User: The site I have in mind poses a mixed problem. It has greasy side chains on its strands (Val41, Ile58, Met82), an acid among them (Asp57), and a polar loop running from Asn85 to Trp90. A binder must cover the grease while satisfying the polar groups. The target is a fibronectin type III domain-containing protein from the Bacteroidota/Chlorobiota group, and the binder is a nanobody. Numbering is sequential along each chain.

Target sequence: MKKNNKENRLLPPANLCANKGDLEGEVNLQWDAVKNANCYVIQKTNRKSKNAWSHIDIVGEARYTVNGLLPDSKYFFRVAAMNGNCQGEWSEEIEKKI
Starting nanobody, the first parent sequence: QVQLQESGGGLVQAGGSLRLSCAASGSISSINFRGWYRQAPGKEREFVAGISSSGYTLYADSVKGRFTISRDNAKNTVYLQMNSLKPEDTAVYYCAVVGTSTTYFNLNNESLYQYWGQGTQVTVSS

Modelled complex:
């Protein structure tokens, strides 16, 4: 079967939300589950460098609690679905001040 | 700077088992995902199995049900239990750690991995 470059198998996760977690330095992330996703890649950055996204984790559910964040700091988060060995497109970035 | 050291490779008959180990040292708090990769003669390096910091595991289709990845955080070591080995599993097996600064997480893209071990030979005879 022939494929061309128009075939994006996984949509960007929608409705990424960030809420204060139960403990200091925690943020609860939640997003809409993506059809055909096996798991999700989660990244953060503090925007000191445009290309300094740090990998947080890979998880099987459409939610994640980030911990260890510095108080009074601003972070950006993004999520992408994965199926097999490759991820789909990144979600919209979401900002959260800790 | 992370150093990775594999061990546990060797020669085994088909149907047998081996357990590979990958010990990490150095700046280990920055390790978010550890994986096993293998390269057979004349072939490209391919993903075998990986484990995330939260314990989520991933497997290549060719090894599902036969290989199990696990970790011991106290020893900073990841293990690959390989059961029901076949001659096509013959390869050099590498441990690798995902780096940063990539737009897409592609397990088969070698540039994703910042640190690699030296490799350990696994040979499965018929």
């Amino acid at each position: 079967m022939k494929k061309n470059n128009k075939e994006n198998r996984l949509l960007p996760p929608a409705n990424l939300c960030a809420n204060k977690g139960d403990l200091e330095g925690e943020v609860n992330l939640q997003w809409d589950a993506v059809k055909n996703a096996n798991c999700y890649v989660i990244q953060k950055t503090n925007r000191k460098s445009k290309n300094a996204w740090s990998h947080i984790d890979i998880v099987g559910e459409a939610r994640y609690t980030v911990n260890g964040l510095l108080p009074d700091s601003k972070y950006f988060f993004r999520v992408a679905a994965m199926n097999g060995n490759c991820q789909g497109e990144w979600s919209e970035e979401i900002e959260k001040k800790i | 700077q992370v150093q990775l050291q594999e061990s546990g490779g060797g020669l085994v008959q088909a149907g047998g088992s081996l357990r590979l180990s990958c010990a990490a040292s150095g700046s280990i708090s920055s390790i978010n995902f550890r994986g096993w990769y293998r390269q057979a003669p004349g072939k490209e390096r391919e993903f075998v199995a990986g484990i995330s910091s939260s314990g989520y595991t991933l497997y290549a289709d060719s090894v599902k049900g036969r290989f199990t990845i696990s970790r011991d955080n106290a020893k900073n070591t990841v293990y690959l239990q390989m059961n029901s080995l076949k001659p096509e599993d013959t390869a050099v097996y590498y441990c690798a750690v995902v780096g940063t600064s990539t737009t897409y997480f592609n397990l088969n893209n070698e540039s994703l991995y910042q640190y690699w071990g030296q490799g350990t030979q696994v040979t499965v005879s018929s």

Reply: One caution: structures and outcomes here, whether gains, losses or no change, are all computed, not measured.

User: Understood. So if I introduce Ser52→Arg in CDR2 and Phe105→Asn in CDR3, does predicted binding go down?

Reply: Yes, it drops a long way in the model, so the parent sequence stays. Ser52 hydrogen-bonds to the target's Asp57 and to the backbone of Ile58. Phe105 packs on Val41, His55, Ile58, Met82 and Gln87, and pairs backbone to backbone with Gln87. The mutant has no reliable modelled pose, so its new contacts can't be read. A likely factor is that small, polar Asn can't cover the grease that Phe covers, though Arg52 may share the blame.

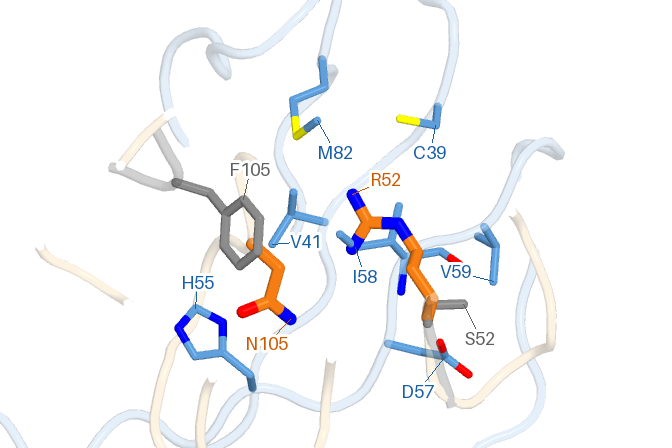
Ser52→Arg and Phe105→Asn laid onto the earlier design's pose, with old side chains gray, new ones orange and target residues, including Asp57, Ile58 and Met82, blue. Here and below, any dashes link polar atoms that lie close in one sampled model; only those that persist from model to model count as bonds in the text.

User: I'd welcome your opinion on whether Ser52→Gly with Ser53→Asp, both in CDR2, pushes the predicted affinity up or down.

Reply: Down, so neither is kept. In the parent sequence both serines hydrogen-bond to the target's Asp57. The mutant's pose is again too uncertain to read. Asp53 would probably bring a negative charge towards Asp57, where like charges repel, but the Gly52 replacement can't be ruled out as a cause.

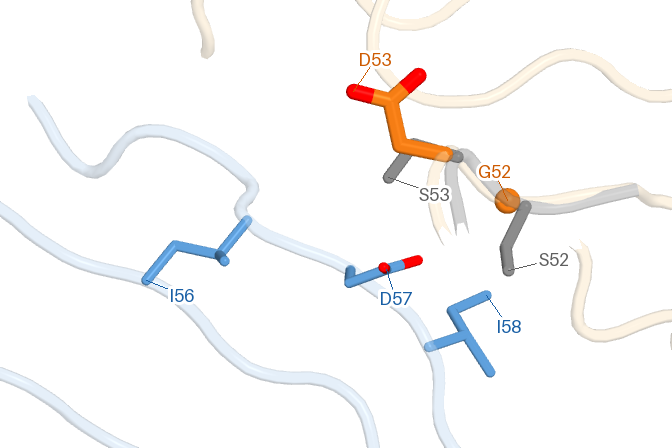
Ser52→Gly and Ser53→Asp near target residues Ile56, Asp57 and Ile58.

User: Would Ser52→Ala plus Leu58→Phe, also in CDR2, hurt how this binder is predicted to stick to the target?

Reply: No, it should help, and both replacements join the parent sequence. Ala52 gives up its hydrogen bonds to Asp57 and Ile58 but still packs on Ile58. Leu58 makes only slight contact with the target, whereas Phe58 packs on Cys39, Ile58 and Met82. Nearby, the binder's Phe47 gains packing on Asn85, Ser54 loses a hydrogen bond to Asp57, and Tyr56 loses its packing on Ile58. The larger aromatic at 58 plausibly outweighs the lost polar contacts, though the pair was only tested together.

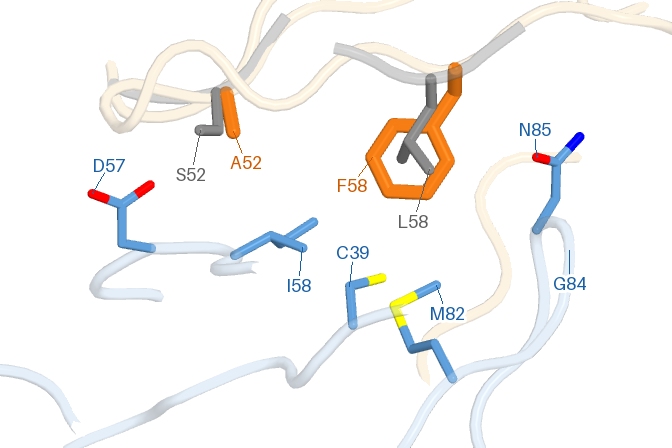
Ser52→Ala and Leu58→Phe with target residues including Cys39, Asp57, Ile58 and Met82.

User: From that new parent sequence, would the binder be predicted to bind better or worse after Asn32→Ser in CDR1 and Asn106→Phe in CDR3?

Reply: Much worse, so both are dropped. Asn32 hydrogen-bonds to the backbone of the target's His55 and packs on His55 and Ile56; the shorter Ser32 keeps only a hydrogen bond with His55. Asn106 packs on Cys86, while Phe106 merely grazes Asn85 and Gln87. Contacts elsewhere go too: Phe47 with Asn85, the backbone of Ser53 with Asp57, and Phe58 with Met82. Bulky Phe106 may fit poorly here, but the two effects can't be separated.

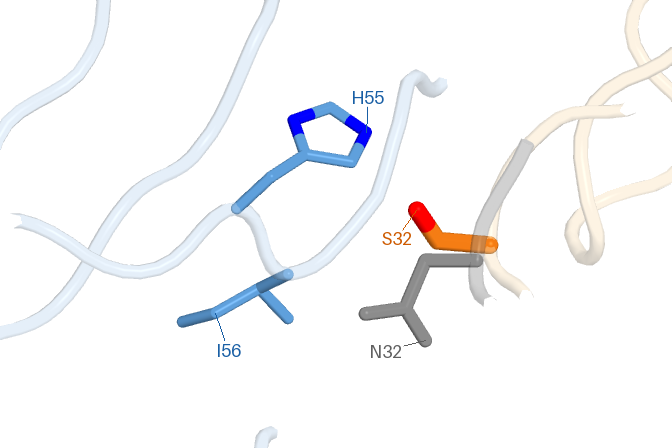
Asn32→Ser beside target residues His55 and Ile56.

User: So if I introduce Ser54→Arg in CDR2 and Ser101→Glu in CDR3, does predicted binding go down?

Reply: Yes, it falls, and the parent sequence stands. Ser54 bonds through its backbone to Asp57 and through its side chain to the backbone of Ile58. Arg54 swaps these for a salt bridge with Asp57, plus contacts with Tyr64 and the backbone of Thr65. Glu101, like Ser101, makes only slight contact, while Thr102 and Thr103 gain backbone hydrogen bonds to Gln43 and Arg78. On paper that looks like a gain, so the contacts don't explain the loss.

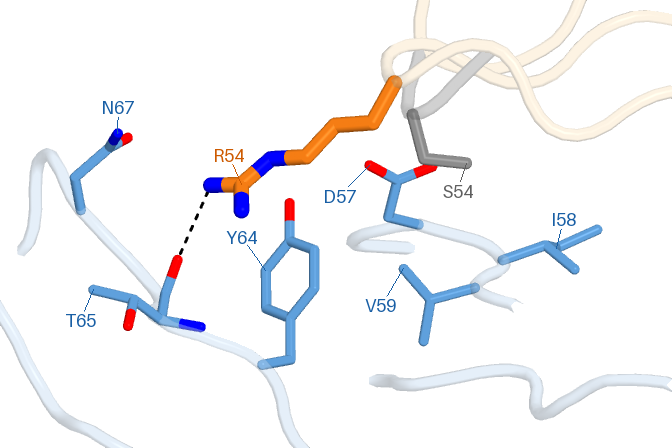
Ser54→Arg with target residues including Asp57, Ile58, Tyr64 and Thr65.

User: I'd welcome your opinion on whether Ser53→Gly in CDR2 with Thr100→Pro in CDR3 pushes the predicted affinity up or down.

Reply: Up, and both carry forward. Yet little changes at the interface: Gly53 keeps the backbone hydrogen bond to the target's Asp57, and Pro100 lies lightly against Trp53 and Ser54, where Thr100 touched only Trp53. The contacts don't account for the gain or show which replacement matters. They do suggest that position 53 works through its backbone, not its side chain.

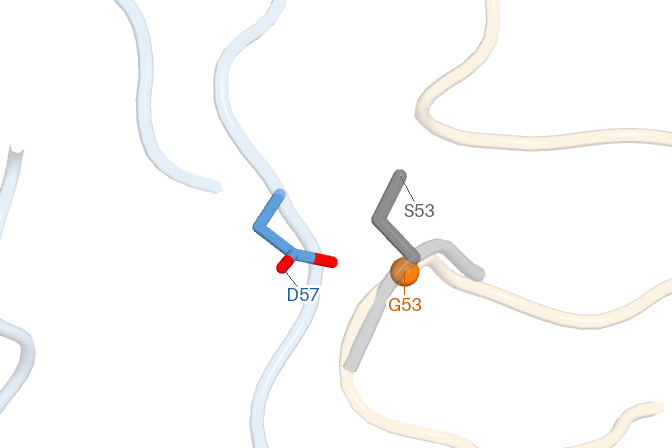
Ser53→Gly beside the target's Asp57.

User: Would Phe105→Leu and Leu107→Tyr, both in CDR3, hurt how the updated binder is predicted to stick to the target?

Reply: Yes, it's predicted to hurt, so neither is adopted. Leu105 still packs on Val41 and Ile58 but loses His55, Met82, Gln87 and the backbone pairing with Gln87. Tyr107 packs on Met82, Gly84 and Asn85 and bonds to the backbone of Gly84, yet gives up its own backbone pairing with Asn85. Phe58, Asn106 and Asn108 each lose a contact as well. Leu105 is probably too small to fill Phe's place, though Tyr107 may contribute.

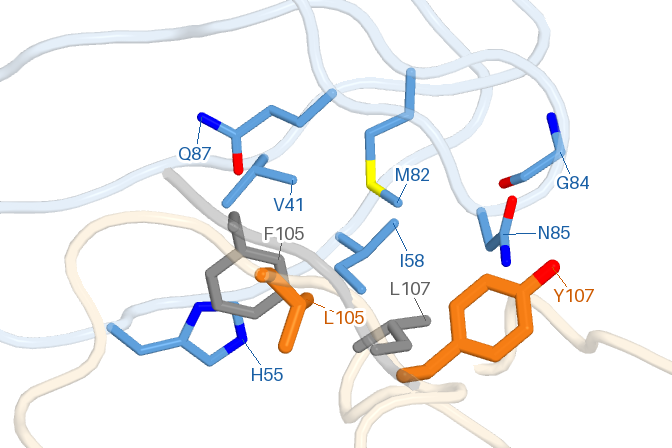
Phe105→Leu and Leu107→Tyr with target residues including Val41, Ile58, Met82, Asn85 and Gln87.

User: Would the binder be predicted to bind better or worse after Ile31→Asn in CDR1 and Ser101→Glu in CDR3?

Reply: Neither; it should be similar, and the parent sequence is unchanged. Ile31 has no steady contact with the target, and Asn31 gains only light touches on His55, Ile56, Asp57 and Tyr64. Position 101 just brushes Trp53 with either side chain. With so little contact at stake, a flat result is unsurprising.

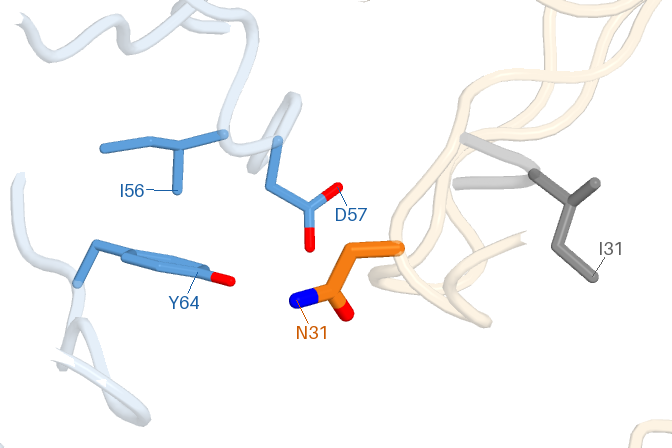
Ile31→Asn near target residues Ile56, Asp57 and Tyr64, with the old binder laid onto the new pose.

User: So if I introduce Ile31→Asn again, this time with Val98→Leu in CDR3, does predicted binding go down?

Reply: No, it goes up, and both replacements enter the parent sequence. Asn31 makes the same light touches as before. Leu98 packs on the target's His55, as Val98 did, while Phe105 loses its packing on His55 and Asn108 its hydrogen bond to Asn85. The contact list therefore doesn't explain the gain. Leu98's extra greasy bulk may help, since Asn31 was neutral in its earlier pairing, but no mutant isolates it.

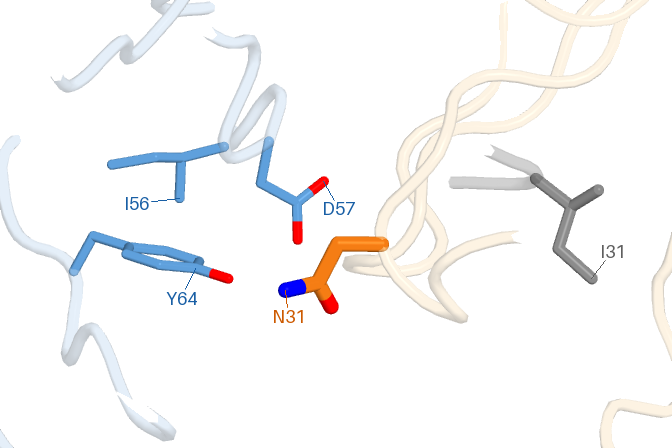
Ile31→Asn near target residues Ile56, Asp57 and Tyr64, with the old binder laid onto the new pose.

User: I'd welcome your opinion on whether Gly53→Pro with Ser54→Asn, side by side in CDR2, pushes the predicted affinity up or down.

Reply: Down, and steeply, so the parent sequence keeps Gly53 and Ser54. Both make backbone hydrogen bonds to the target's Asp57, and Ser54's side chain also bonds to the backbone of Ile58. No dependable pose emerges for the mutant. Pro is bulkier and more rigid than Gly, which may upset this tight stretch, but Asn54 could matter too.

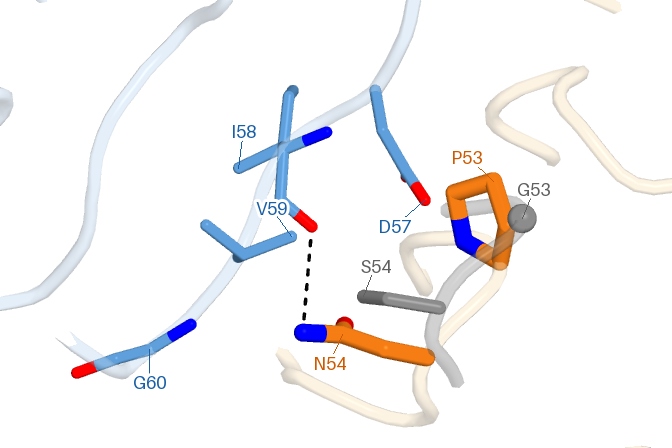
Gly53→Pro and Ser54→Asn near target residues Asp57, Ile58, Val59 and Gly60.

User: Would Thr102→Val and Leu107→Ile, both in CDR3, hurt how this binder is predicted to stick to the target?

Reply: No, likely no real effect, so the parent sequence stays as it is. Thr102 only skims Asn51, Ala52 and Trp53; Val102 makes a backbone hydrogen bond to Gln43. Ile107 keeps everything Leu107 had: packing on Met82 and Asn85, and backbone pairing with Asn85. Leu and Ile are alike in size and greasiness, which fits the result.

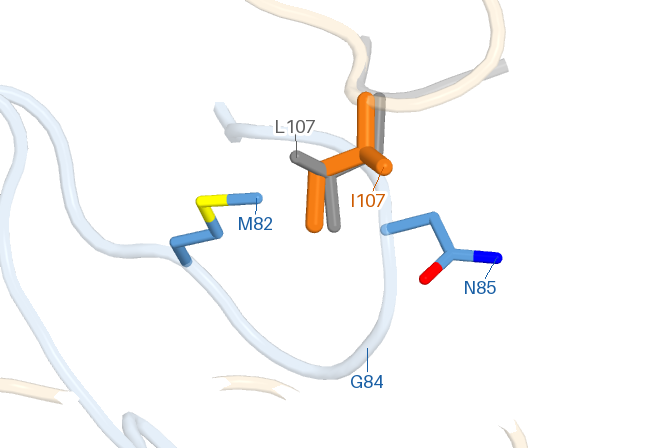
Leu107→Ile with target residues Met82, Gly84 and Asn85.

User: Would the binder be predicted to bind better or worse after Ser54→Asn in CDR2 and Phe105→Leu in CDR3?

Reply: Worse, apparently, and neither is kept. Asn54 retains the side-chain bond to the backbone of Ile58 and packs on Val59, but loses the backbone bond to Asp57. Leu105 keeps all of Phe105's listed contacts, and Asn108 even gains a hydrogen bond and packing on Asn85. The lost link to Asp57 and the smaller, non-aromatic Leu105 are both plausible causes.

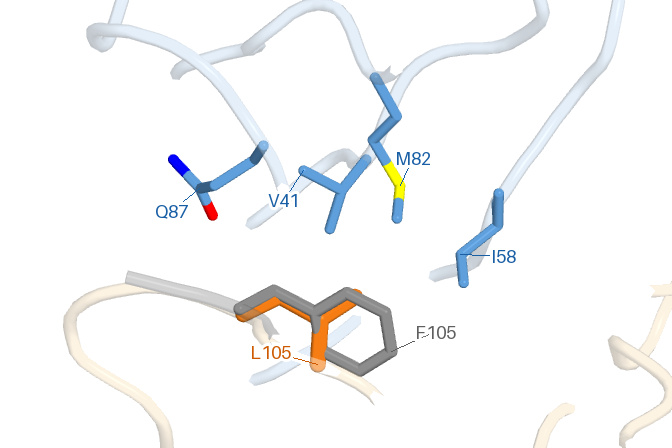
Phe105→Leu with target residues Val41, Ile58, Met82 and Gln87.

User: So if I introduce Ser101→Glu and Leu107→Ile together in CDR3, does predicted binding go down?

Reply: No, it holds steady, and the parent sequence remains. Glu101 touches Trp53 and Ser54 as lightly as Ser101 touches Gln43, Trp53 and Arg78. Ile107 keeps its packing and backbone pairing with Asn85 but loses Met82. That loss seems to cost little, perhaps because Ile is still a greasy side chain of the same size.

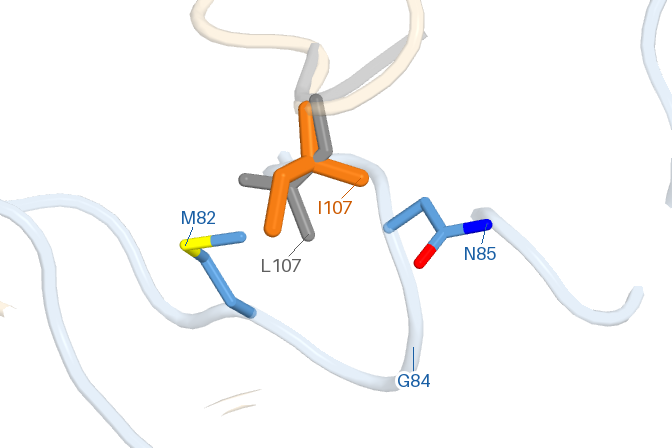
Leu107→Ile with target residues Met82, Gly84 and Asn85.

User: I'd welcome your opinion on whether Phe33→Tyr in CDR1 with Ala52→Arg in CDR2 pushes the predicted affinity up or down.

Reply: Down, by a large margin, so both are rejected. Phe33 and Ala52 both pack on the target's Ile58. The mutant yields no trustworthy pose, so its contacts are unknown. Long, charged Arg is a poor match for a spot where small Ala meets a greasy side chain, though Tyr33's added polarity could also count.

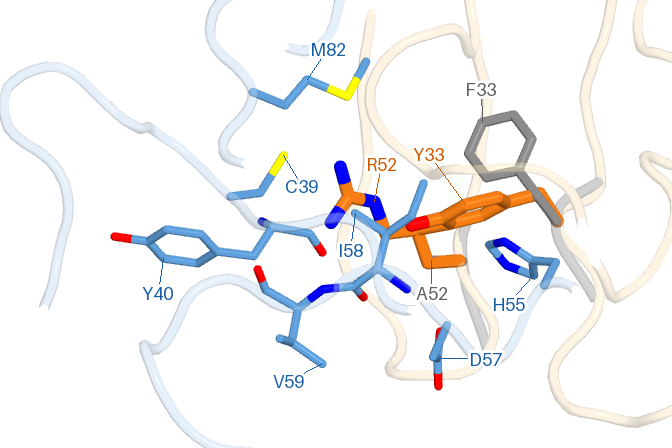
Phe33→Tyr and Ala52→Arg laid onto the earlier design's pose, with target residues including Cys39, Asp57 and Ile58.

User: Would Phe58→Ile in CDR2 and Phe105→Tyr in CDR3 hurt how this binder is predicted to stick to the target?

Reply: No, likely no real effect; the parent sequence holds its place. Ile58 loses Phe58's packing on the target's Cys39, Ile58 and Met82, keeping only slight contacts. Tyr105 gives up Ile58 and Met82 but keeps its packing on Val41 and Gln87 and its backbone pairing with Gln87. It adds packing on Gln43, His55 and Trp90, with hydrogen bonds to Gln43 and His55. Gains at 105 may offset losses at 58.

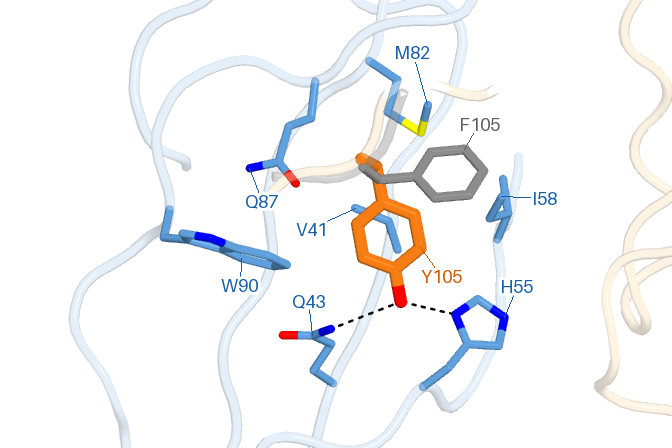
Phe105→Tyr with target residues including Val41, Gln43, His55, Gln87 and Trp90.

User: Would the binder be predicted to bind better or worse after Leu98→Ser and Ser101→Tyr, both in CDR3?

Reply: Worse, so the parent sequence keeps Leu98 and Ser101. Leu98 packs on His55, while Ser98 has no steady contact. Tyr101 does pack on Ala52, Trp53 and Ser54, and Asn31 gains hydrogen bonds to His55 and the backbone of Ile56, but Leu107 loses Met82. Small, polar Ser98 probably can't replace Leu's greasy contact, and the new contacts don't make up for it.

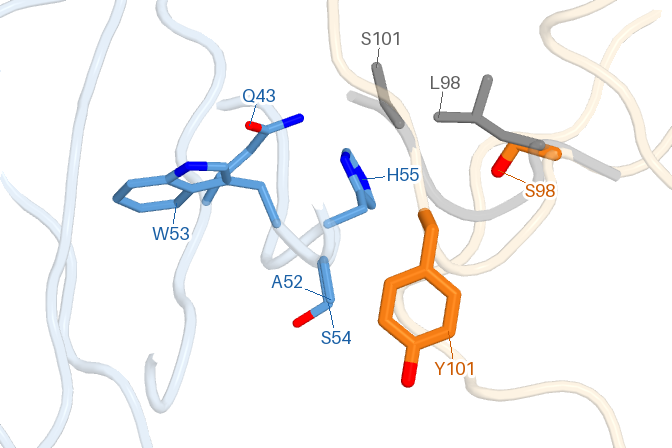
Leu98→Ser and Ser101→Tyr with target residues including Trp53, Ser54 and His55.

User: So if I introduce Ser54→His and Tyr56→His, both in CDR2, does predicted binding go down?

Reply: Yes, it drops sharply, and neither is retained. His54 keeps the backbone bond to Asp57 and packs on Val59 and Tyr64, but loses Ser54's side-chain bond to the backbone of Ile58. His56 still packs on Cys39, but loses Tyr56's packing on Gly60 and its hydrogen bond to the backbone of Asn38. Phe58 also loses Met82, and Tyr104 loses Trp90. His is smaller than Tyr, which may explain the lost reach at 56.

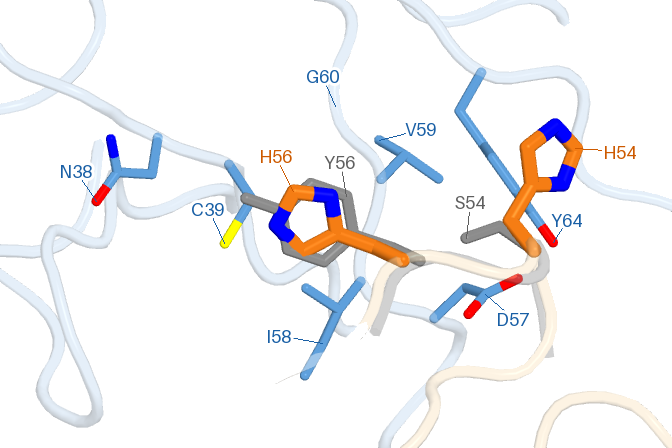
Ser54→His and Tyr56→His with target residues including Asn38, Cys39, Asp57 and Ile58.

User: I'd welcome your opinion on whether Asn31→Lys in CDR1 with Tyr104→Ile in CDR3 pushes the predicted affinity up or down.

Reply: Down, so the parent sequence survives. Lys31 loses even Asn31's light touches. Ile104 still packs on Gln87 but no longer on Trp90, although Thr102 gains packing on Asn51. Losing an aromatic ring beside Trp90 is a plausible cause, with Lys31 as a possible partner in it.

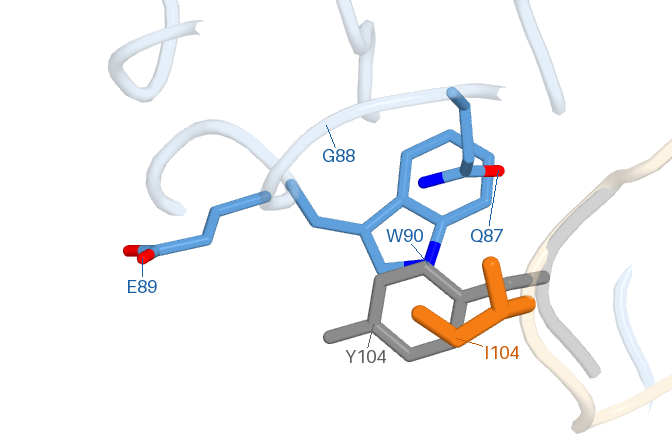
Tyr104→Ile with target residues Gln87, Gly88, Glu89 and Trp90.

User: Which sequence is the overall best, then?

Reply: The parent sequence as it now stands, carrying Ile31→Asn, Ser52→Ala, Ser53→Gly, Leu58→Phe, Val98→Leu and Thr100→Pro. It is predicted to bind far better than the starting nanobody, with a confidently modelled interface.

Best design: QVQLQESGGGLVQAGGSLRLSCAASGSISSNNFRGWYRQAPGKEREFVAGIAGSGYTFYADSVKGRFTISRDNAKNTVYLQMNSLKPEDTAVYYCAVLGPSTTYFNLNNESLYQYWGQGTQVTVSS

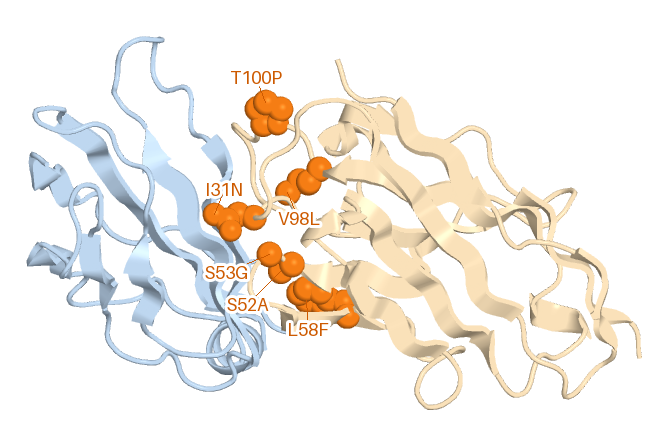
The whole complex, target pale blue and binder pale orange, with the side chains that differ from the start shown as orange spheres.

User: What does this target want from a binder?

Reply: The predictions favor a greasy, largely aromatic core framed by close backbone contacts. Most replacements were tested in pairs, so these are leanings, not proofs.

At 105, keep a large aromatic: Phe covers Val41, Ile58 and Met82, and Tyr appears tolerated, while Leu and Asn occur only in losing pairs. Phe33 and Phe58 add greasy cover around Ile58, although Ile at 58 was neutral alongside Tyr105. Leu suits 98, against His55, and Leu or Ile suits 107, beside Asn85. Tyr is favored at 56 and at 104, where it meets Trp90.

In CDR2, stay small near Asp57 and Ile58: Ala at 52, Gly at 53 and Ser at 54. Avoid Arg at 52, Asp or Pro at 53, and Arg, Asn or His at 54; each appears only in mutants predicted to be worse. Even Arg54's salt bridge with Asp57 came with a loss. Asn looks worth keeping at 32 and 106.

Position 101, at the edge, matters less: Glu was neutral in two pairs out of three. Above all, a new contact is no guarantee of tighter predicted binding if it costs the greasy core or the backbone bonds to Asp57 and Gln87.